# Mutating a minibinder against a bacterial acyl-CoA thioesterase

The target is a bacterial acyl-CoA thioesterase.

Target sequence: MENYKLVLPEHLNHYGYLFGGNLLKWIDEMGYIAVTLDYPGCNFVTVAMDKIVFRKSIKKGTILCFETVKNREGQTSVEYTVNAYKDSIDTGEREMVFTTQITFVCLDKNGNKKKLSKDRSASEVSDDATDLNQ

Starting binder: SMEEILQEAIDAVRELGRETGDEAYAETAIEMLEALYEMFLRSGAFDSEEEAEEAFANTVESFLEELQQ

This is the structural model for those sequences.
């Protein structure tokens, strides 16, 4: 899943670079969108961000591409990698400026961990999956 | 406490910014640490303050290790 953000003057800190709080908010939002779309019927909360790599300050006018990829699935949790890239204006190649592994947990209305719903992305292929028992 | 973990991490990043001369990068990293702190404070997934503190400490340790590479 890919999503884009344009870095605007309102997003900057006093040095004139993207405020770190906005970057993390966007990372969390990209992961949340992916996990919520993949597992409908869960109420997700973030429980971990691991292996955070922040490579460089990001200036206004940068177009960020966020790449969100599922890594693994537990019983109540799921982990995604979220990469942020800026486009090189000279080559059109992407430069990674941020990466992390973000983990979400499905909660019930009482705040207790709940088993994940069925992965909707897998069910787009599930018509073929029913033949695996043959 | 999570506040003590946060303050120690902020101090370490600030010193890194002074040593490297890249204070703008350090400031953004501090802003990220503050956002991580708020995220763990608001998380509904932890059964205790100690569990939340341990999770936050692990995240901060990983973050600081990567900044120093």
């Amino acid at each position: 899943m890919e999503n884009y953000k344009l870095v605007l003057p309102e997003h900057l800190n006093h040095y004139g670079y993207l405020f770190g709080g906005n970057l993390l908010k966007w990372i969390d939002e990209m992961g949340y969108i992916a996990v919520t779309l993949d597992y409908p019927g869960c109420n997700f909360v973030t429980v971990a961000m691991d292996k955070i790599v922040f490579r460089k300050s990001i200036k206004k006018g940068t177009i960020l591409c966020f790449e969100t990829v599922k890594n693994r699935e537990g019983q109540t949790s799921v982990e995604y990698t979220v990469n942020a890239y800026k486009d090189s204006i000279d080559t059109g190649e992407r430069e990674m400026v941020f990466t992390t592994q973000i983990t979400f947990v499905c909660l019930d209305k009482n705040g207790n961990k709940k088993k994940l719903s069925k992965d909707r992305s897998a069910s787009e292929v599930s018509d073929d999956a029913t033949d695996l028992n043959q | 406490s999570m506040e003590e973990i946060l303050q120690e991490a902020i101090d370490a990043v600030r010193e890194l910014g002074r040593e490297t001369g890249d204070e703008a990068y350090a400031e953004t990293a501090i802003e990220m640490l503050e956002a991580l702190y708020e995220m763990f404070l608001r998380s509904g997934a932890f059964d205790s303050e100690e569990e939340a503190e341990e999770a936050f400490a692990n995240t901060v340790e990983s973050f600081l290790e990567e900044l120093q590479q």

All structures and effects on binding described here are computed, not measured.

## 1. Positions 24, 25 and 59

The first variant changes the binder's A to I at position 24, Y to W at 25 and T to L at 59. A24 touches target Y15 and Y17, while Y25 and T59 hydrogen-bond to the target backbone at F54 and M49, respectively.

It ranks lower, so the start remains the working design. I24 and W25 keep the old contacts, but L59 loses its hydrogen bond, as do binder T28 and S43. These losses may explain the drop.

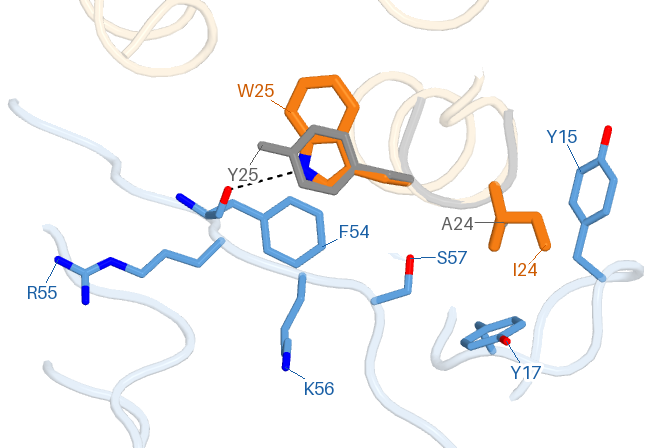
Y to W at 25 and A to I at 24 (old side chains gray, new orange), near target Y15, Y17 and F54 (blue). The close-ups each come from a single predicted structure, whose polar contacts are dashed; only those that persist from model to model count as bonds in the text.

## 2. Position 27

Binder E27, which rests against target H14 and Y15, becomes T. The mutation is predicted to be harmless, but is not kept. T27 reaches only Y15, suggesting that the H14 contact contributes little.

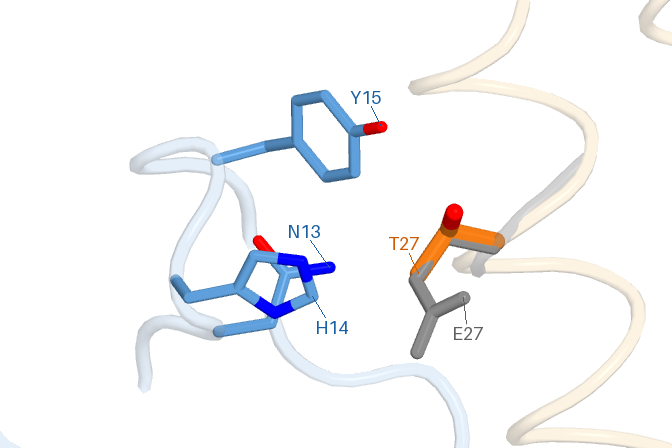
E to T at position 27, beside target H14 and Y15.

## 3. Positions 24, 32 and 43

Next come A to V at position 24, M to E at 32 and S to A at 43. On the target, A24 meets Y15 and Y17, M32 sits among G20, L23, L24, F54 and F98, and S43 hydrogen-bonds to the T46 backbone.

The variant scores far below the working design. It cannot be placed reliably on the target, so its contacts are unknown. Burying a charge in the nonpolar site around M32 is a plausible cause.

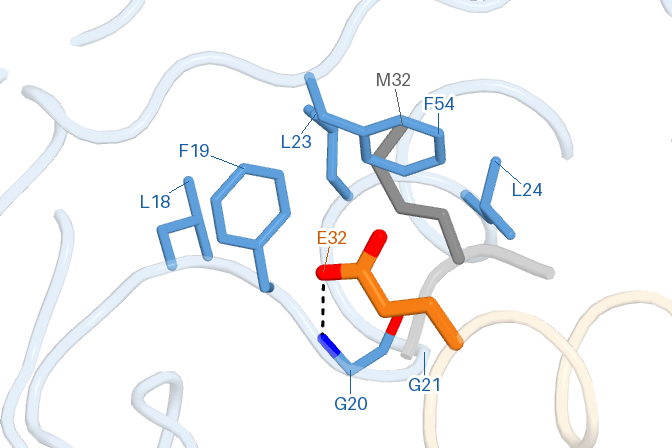
M to E at position 32, among target G20, L23, L24 and F54.

## 4. Position 31

This mutation is E to N at position 31. The glutamate touches target F19 and hydrogen-bonds to N13 and the G20 backbone.

The modelled interface deteriorates. N31 still touches F19 and G20 but makes neither bond, and binder T28 and T59 lose theirs too. Asparagine is probably too short to replace the carboxylate.

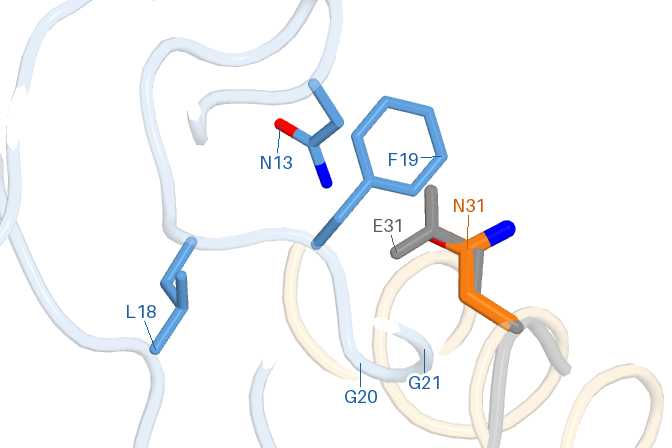
E to N at position 31, with target N13, F19 and G20.

## 5. Position 59

In helix 3, T to F at position 59 replaces the hydroxyl bonded to the target's M49 backbone. The result is a poorer predicted binder. F59 lies against target M49 and I52, but as with leucine earlier, nonpolar contact seems not to repay the lost hydrogen bond.

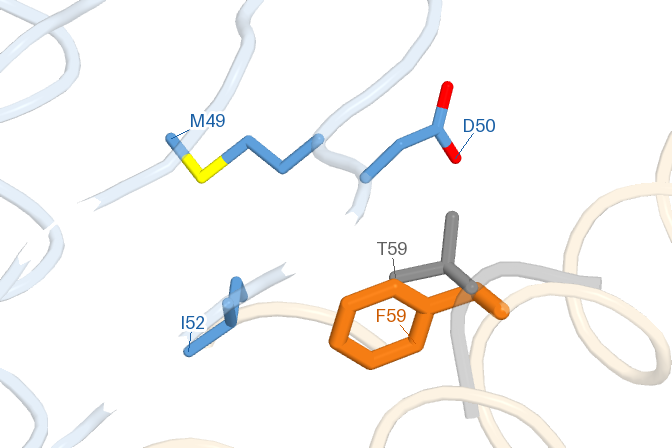
T to F at position 59, near target M49, D50 and I52.

## 6. Position 46

In a binder loop, F to Y at position 46 alters a ring that leans on target V47. The variant ranks higher and becomes the working design.

Y46 keeps that contact and adds a hydrogen bond to the V47 backbone. This apparently outweighs losses elsewhere, including the bond from binder S62 to the target's K51 backbone.

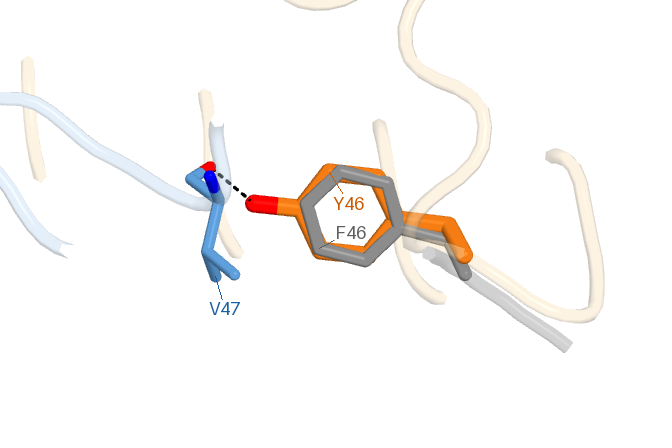
F to Y at position 46, beside target V47.

## 7. Positions 25 and 32

Helix 2 receives Y to F at position 25 and M to I at 32. Y25 touches target F54 and K56 and bonds to the F54 backbone, while M32 fills the nonpolar site nearby.

The modelled interface improves, and both mutations carry forward. F25 gives up the bond but lies along target F54, R55 and K56. I32 touches target G20, L24 and F54, and binder A29 now reaches F54 too. A snugger fit around that ring may be responsible, though neither mutation is tested alone.

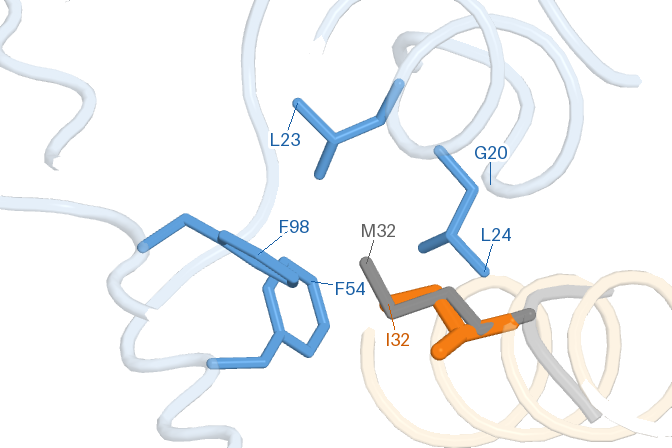
M to I at position 32, with target G20, L24 and F54.

## 8. Positions 27, 39 and 40

This variant combines E to Q at position 27, M to L at 39 and F to Y at 40. On the target, E27 touches H14 and Y15, M39 touches T46 and M49, and F40 touches A48.

It scores above the working design and replaces it. Those contacts persist, Y40 adds a hydrogen bond to the target's M49 backbone, and binder T59 gains one to target D50. The new bonds are a likely explanation, but credit belongs to the set.

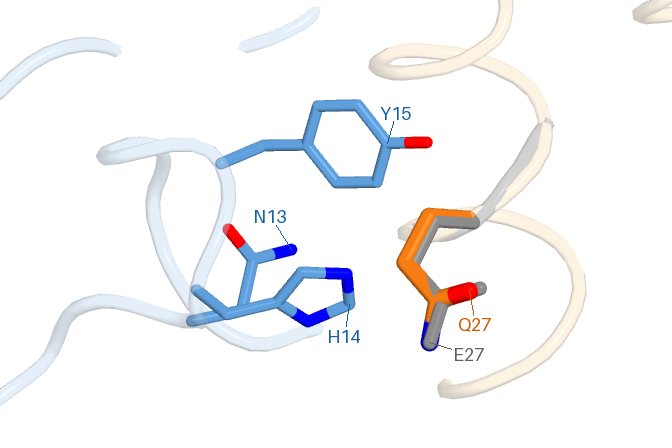
E to Q at position 27, beside target H14 and Y15.

## 9. Positions 23, 32 and 35

The mutations are E to D at position 23, I to T at 32 and A to Q at 35. Beforehand, E23 meets target Y15, I32 meets target G20 and F54, and A35 meets target L24.

The variant ranks far lower. D23 keeps its contact and Q35 spreads over target G21, L24 and K25, but T32 only grazes its site and binder A29 leaves F54. Polar side chains probably suit this greasy patch poorly.

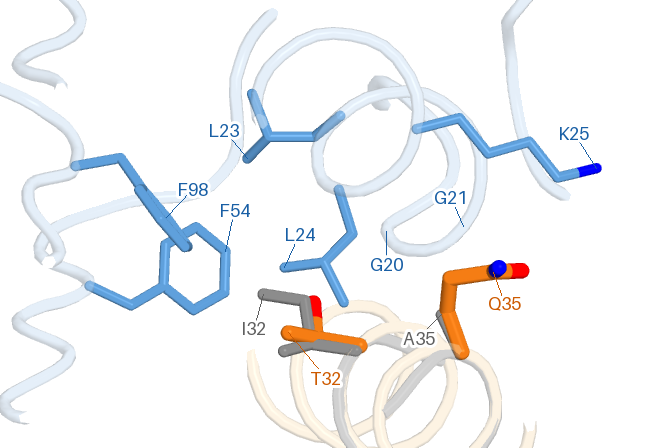
I to T at 32 and A to Q at 35, near target G20, L24, K25 and F54.

## 10. Positions 24, 31 and 40

Here A to M at position 24 joins E to F at 31 and Y to I at 40. A24 sits by target Y15 and Y17, E31 bonds to target N13 and G20, and Y40 to target M49.

The combination is predicted to be very harmful, and no dependable complex emerges. Neither F31 nor I40 has a side chain able to hydrogen-bond, which may be why.

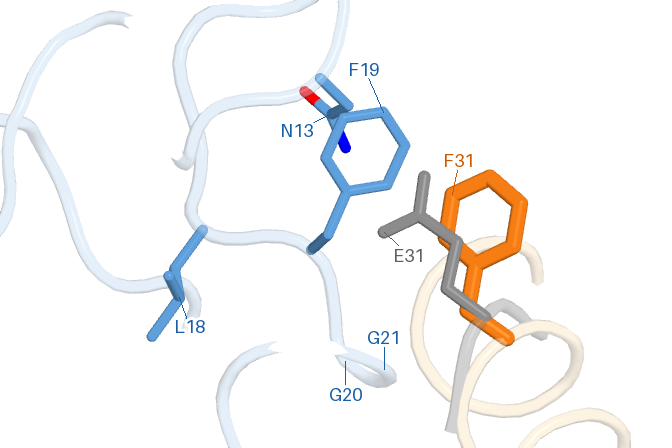
E to F at position 31, with target N13, F19 and G20.

## 11. Positions 25 and 39

F to Q at position 25 is paired with L to R at 39. F25 lies along target F54 to K56, and L39 covers target T46 and M49.

The modelled interface deteriorates sharply. Yet Q25 gains hydrogen bonds to target R55 and S57, and R39 forms a salt bridge with target D28. Polar groups must shed water to pair up, so these gains may not repay the lost hydrophobic packing.

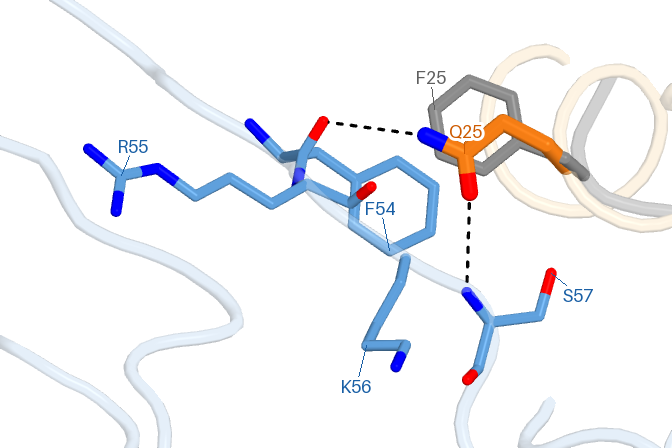
F to Q at position 25, along target F54 to S57.

## 12. Position 28

Binder T28, which touches target F54 and hydrogen-bonds to N13, becomes V. The variant ranks level with the working design, which stays. Valine has a similar shape and keeps the F54 contact, so this particular bond appears dispensable.

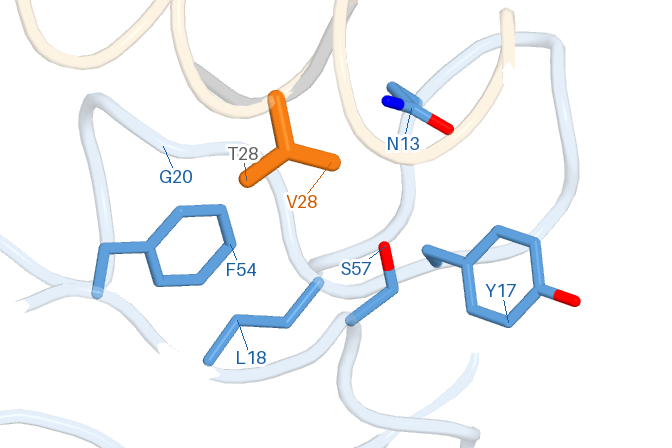
T to V at position 28, near target N13 and F54.

## 13. Positions 24, 29 and 31

This variant carries A to Q at position 24, A to I at 29 and E to R at 31. A24 touches target Y15 and Y17, A29 touches target F54, and E31 bonds to target N13 and G20.

It is a much poorer predicted binder. Q24 adds a bond to target S57 and I29 still meets F54, but R31 retains only contact with G20. Losing the glutamate's bonds is the likeliest cause, consistent with variant 4.

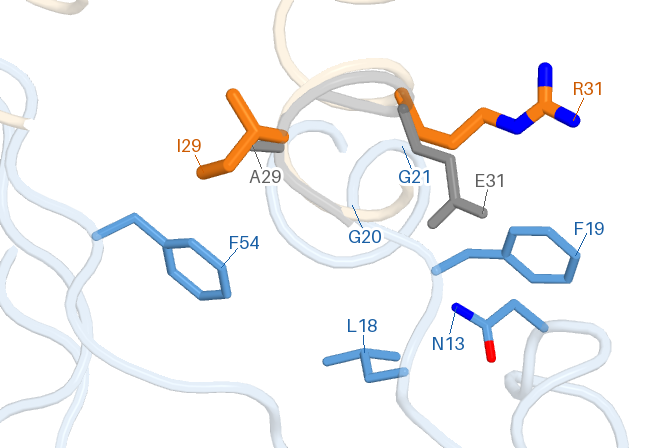
E to R at 31 and A to I at 29, with target N13, G20 and F54.

## 14. Position 24

The sole mutation is A to P at position 24, against target Y15 and Y17. It is predicted to be harmless and is not adopted. P24 touches both rings, and proline is probably tolerated because it sits near the start of helix 2.

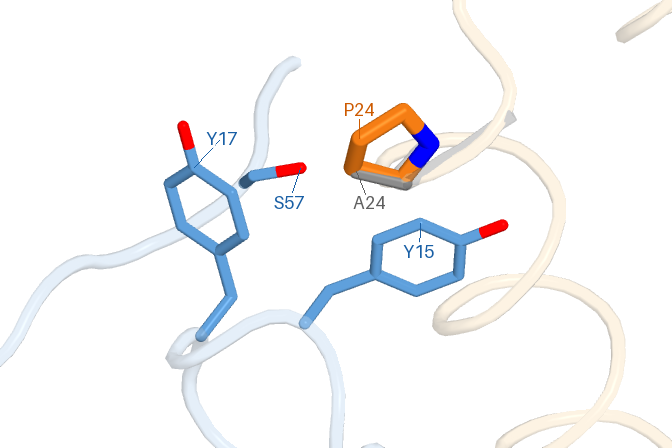
A to P at position 24, beside target Y15 and Y17.

## 15. Position 24

At the same site, against the same tyrosines, comes A to V at position 24. It scores about the same, and alanine stays. V24 keeps both contacts, although binder T28 and T59 lose their bonds to target N13 and D50. This suggests that valine was not the main problem in variant 3.

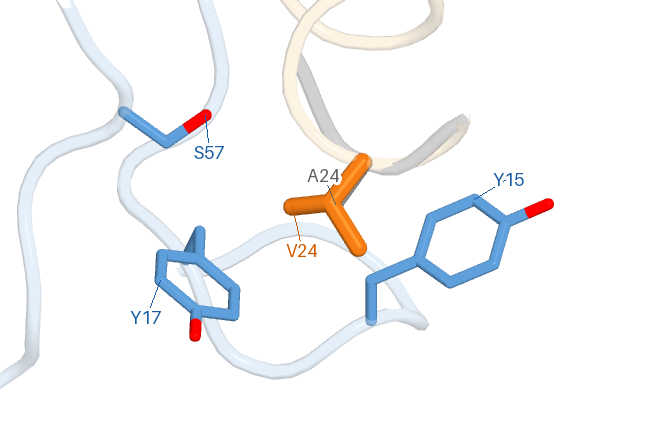
A to V at position 24, beside target Y15 and Y17.

## 16. Positions 32 and 40

I to A at position 32 accompanies Y to R at 40. I32 touches target G20 and F54, while Y40 touches target A48 and bonds to the M49 backbone.

The variant scores far below the working design. A32 reaches only target L24, and R40 bonds to the target's V47 backbone instead. Binder A29 loses its F54 contact and S43 its hydrogen bond. An underfilled nonpolar site and rearranged bonding may both contribute.

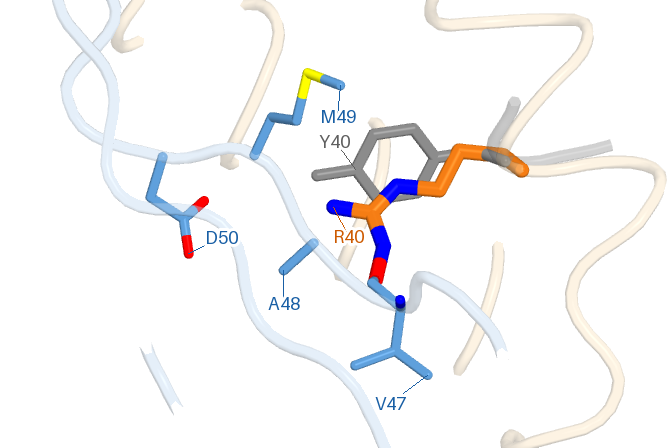
Y to R at position 40, along target V47 to D50.

## What this target wants from a binder

The best design is variant 8, which ranks far above the start and has a confidently predicted interface. It carries F25, Q27, I32, L39, Y40 and Y46.

Final sequence: SMEEILQEAIDAVRELGRETGDEAFAQTAIEILEALYELYLRSGAYDSEEEAEEAFANTVESFLEELQQ

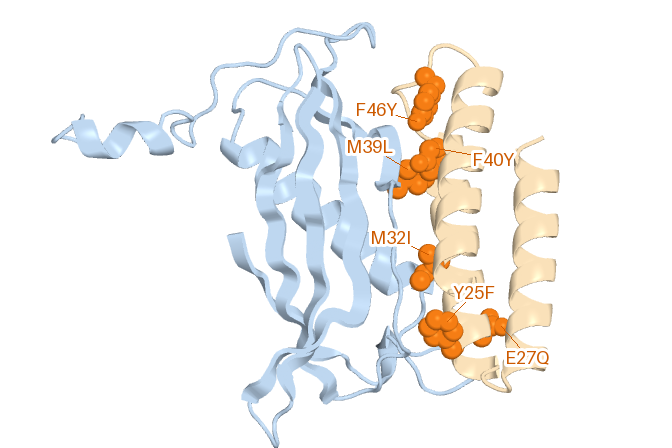
The final complex, with the target pale blue, the binder pale orange and mutated side chains as orange spheres.

The predictions favor hydrophobic binder residues F25, I32 and L39 against the target surface around F54, G20 and M49, although these were only changed in combination. They also favor specific hydrogen bonds: binder E31 to target N13 and G20, and binder Y46, T59 and probably Y40 to the target's strand backbone at V47 and M49.

Binder positions 24, 27 and 28 tolerate the modest single changes tried. The predictions argue against replacing E31, putting a bulky nonpolar residue at 59 and, less certainly, shrinking 32 or placing strongly polar or charged residues at 25, 32 or 39, even when new polar contacts form.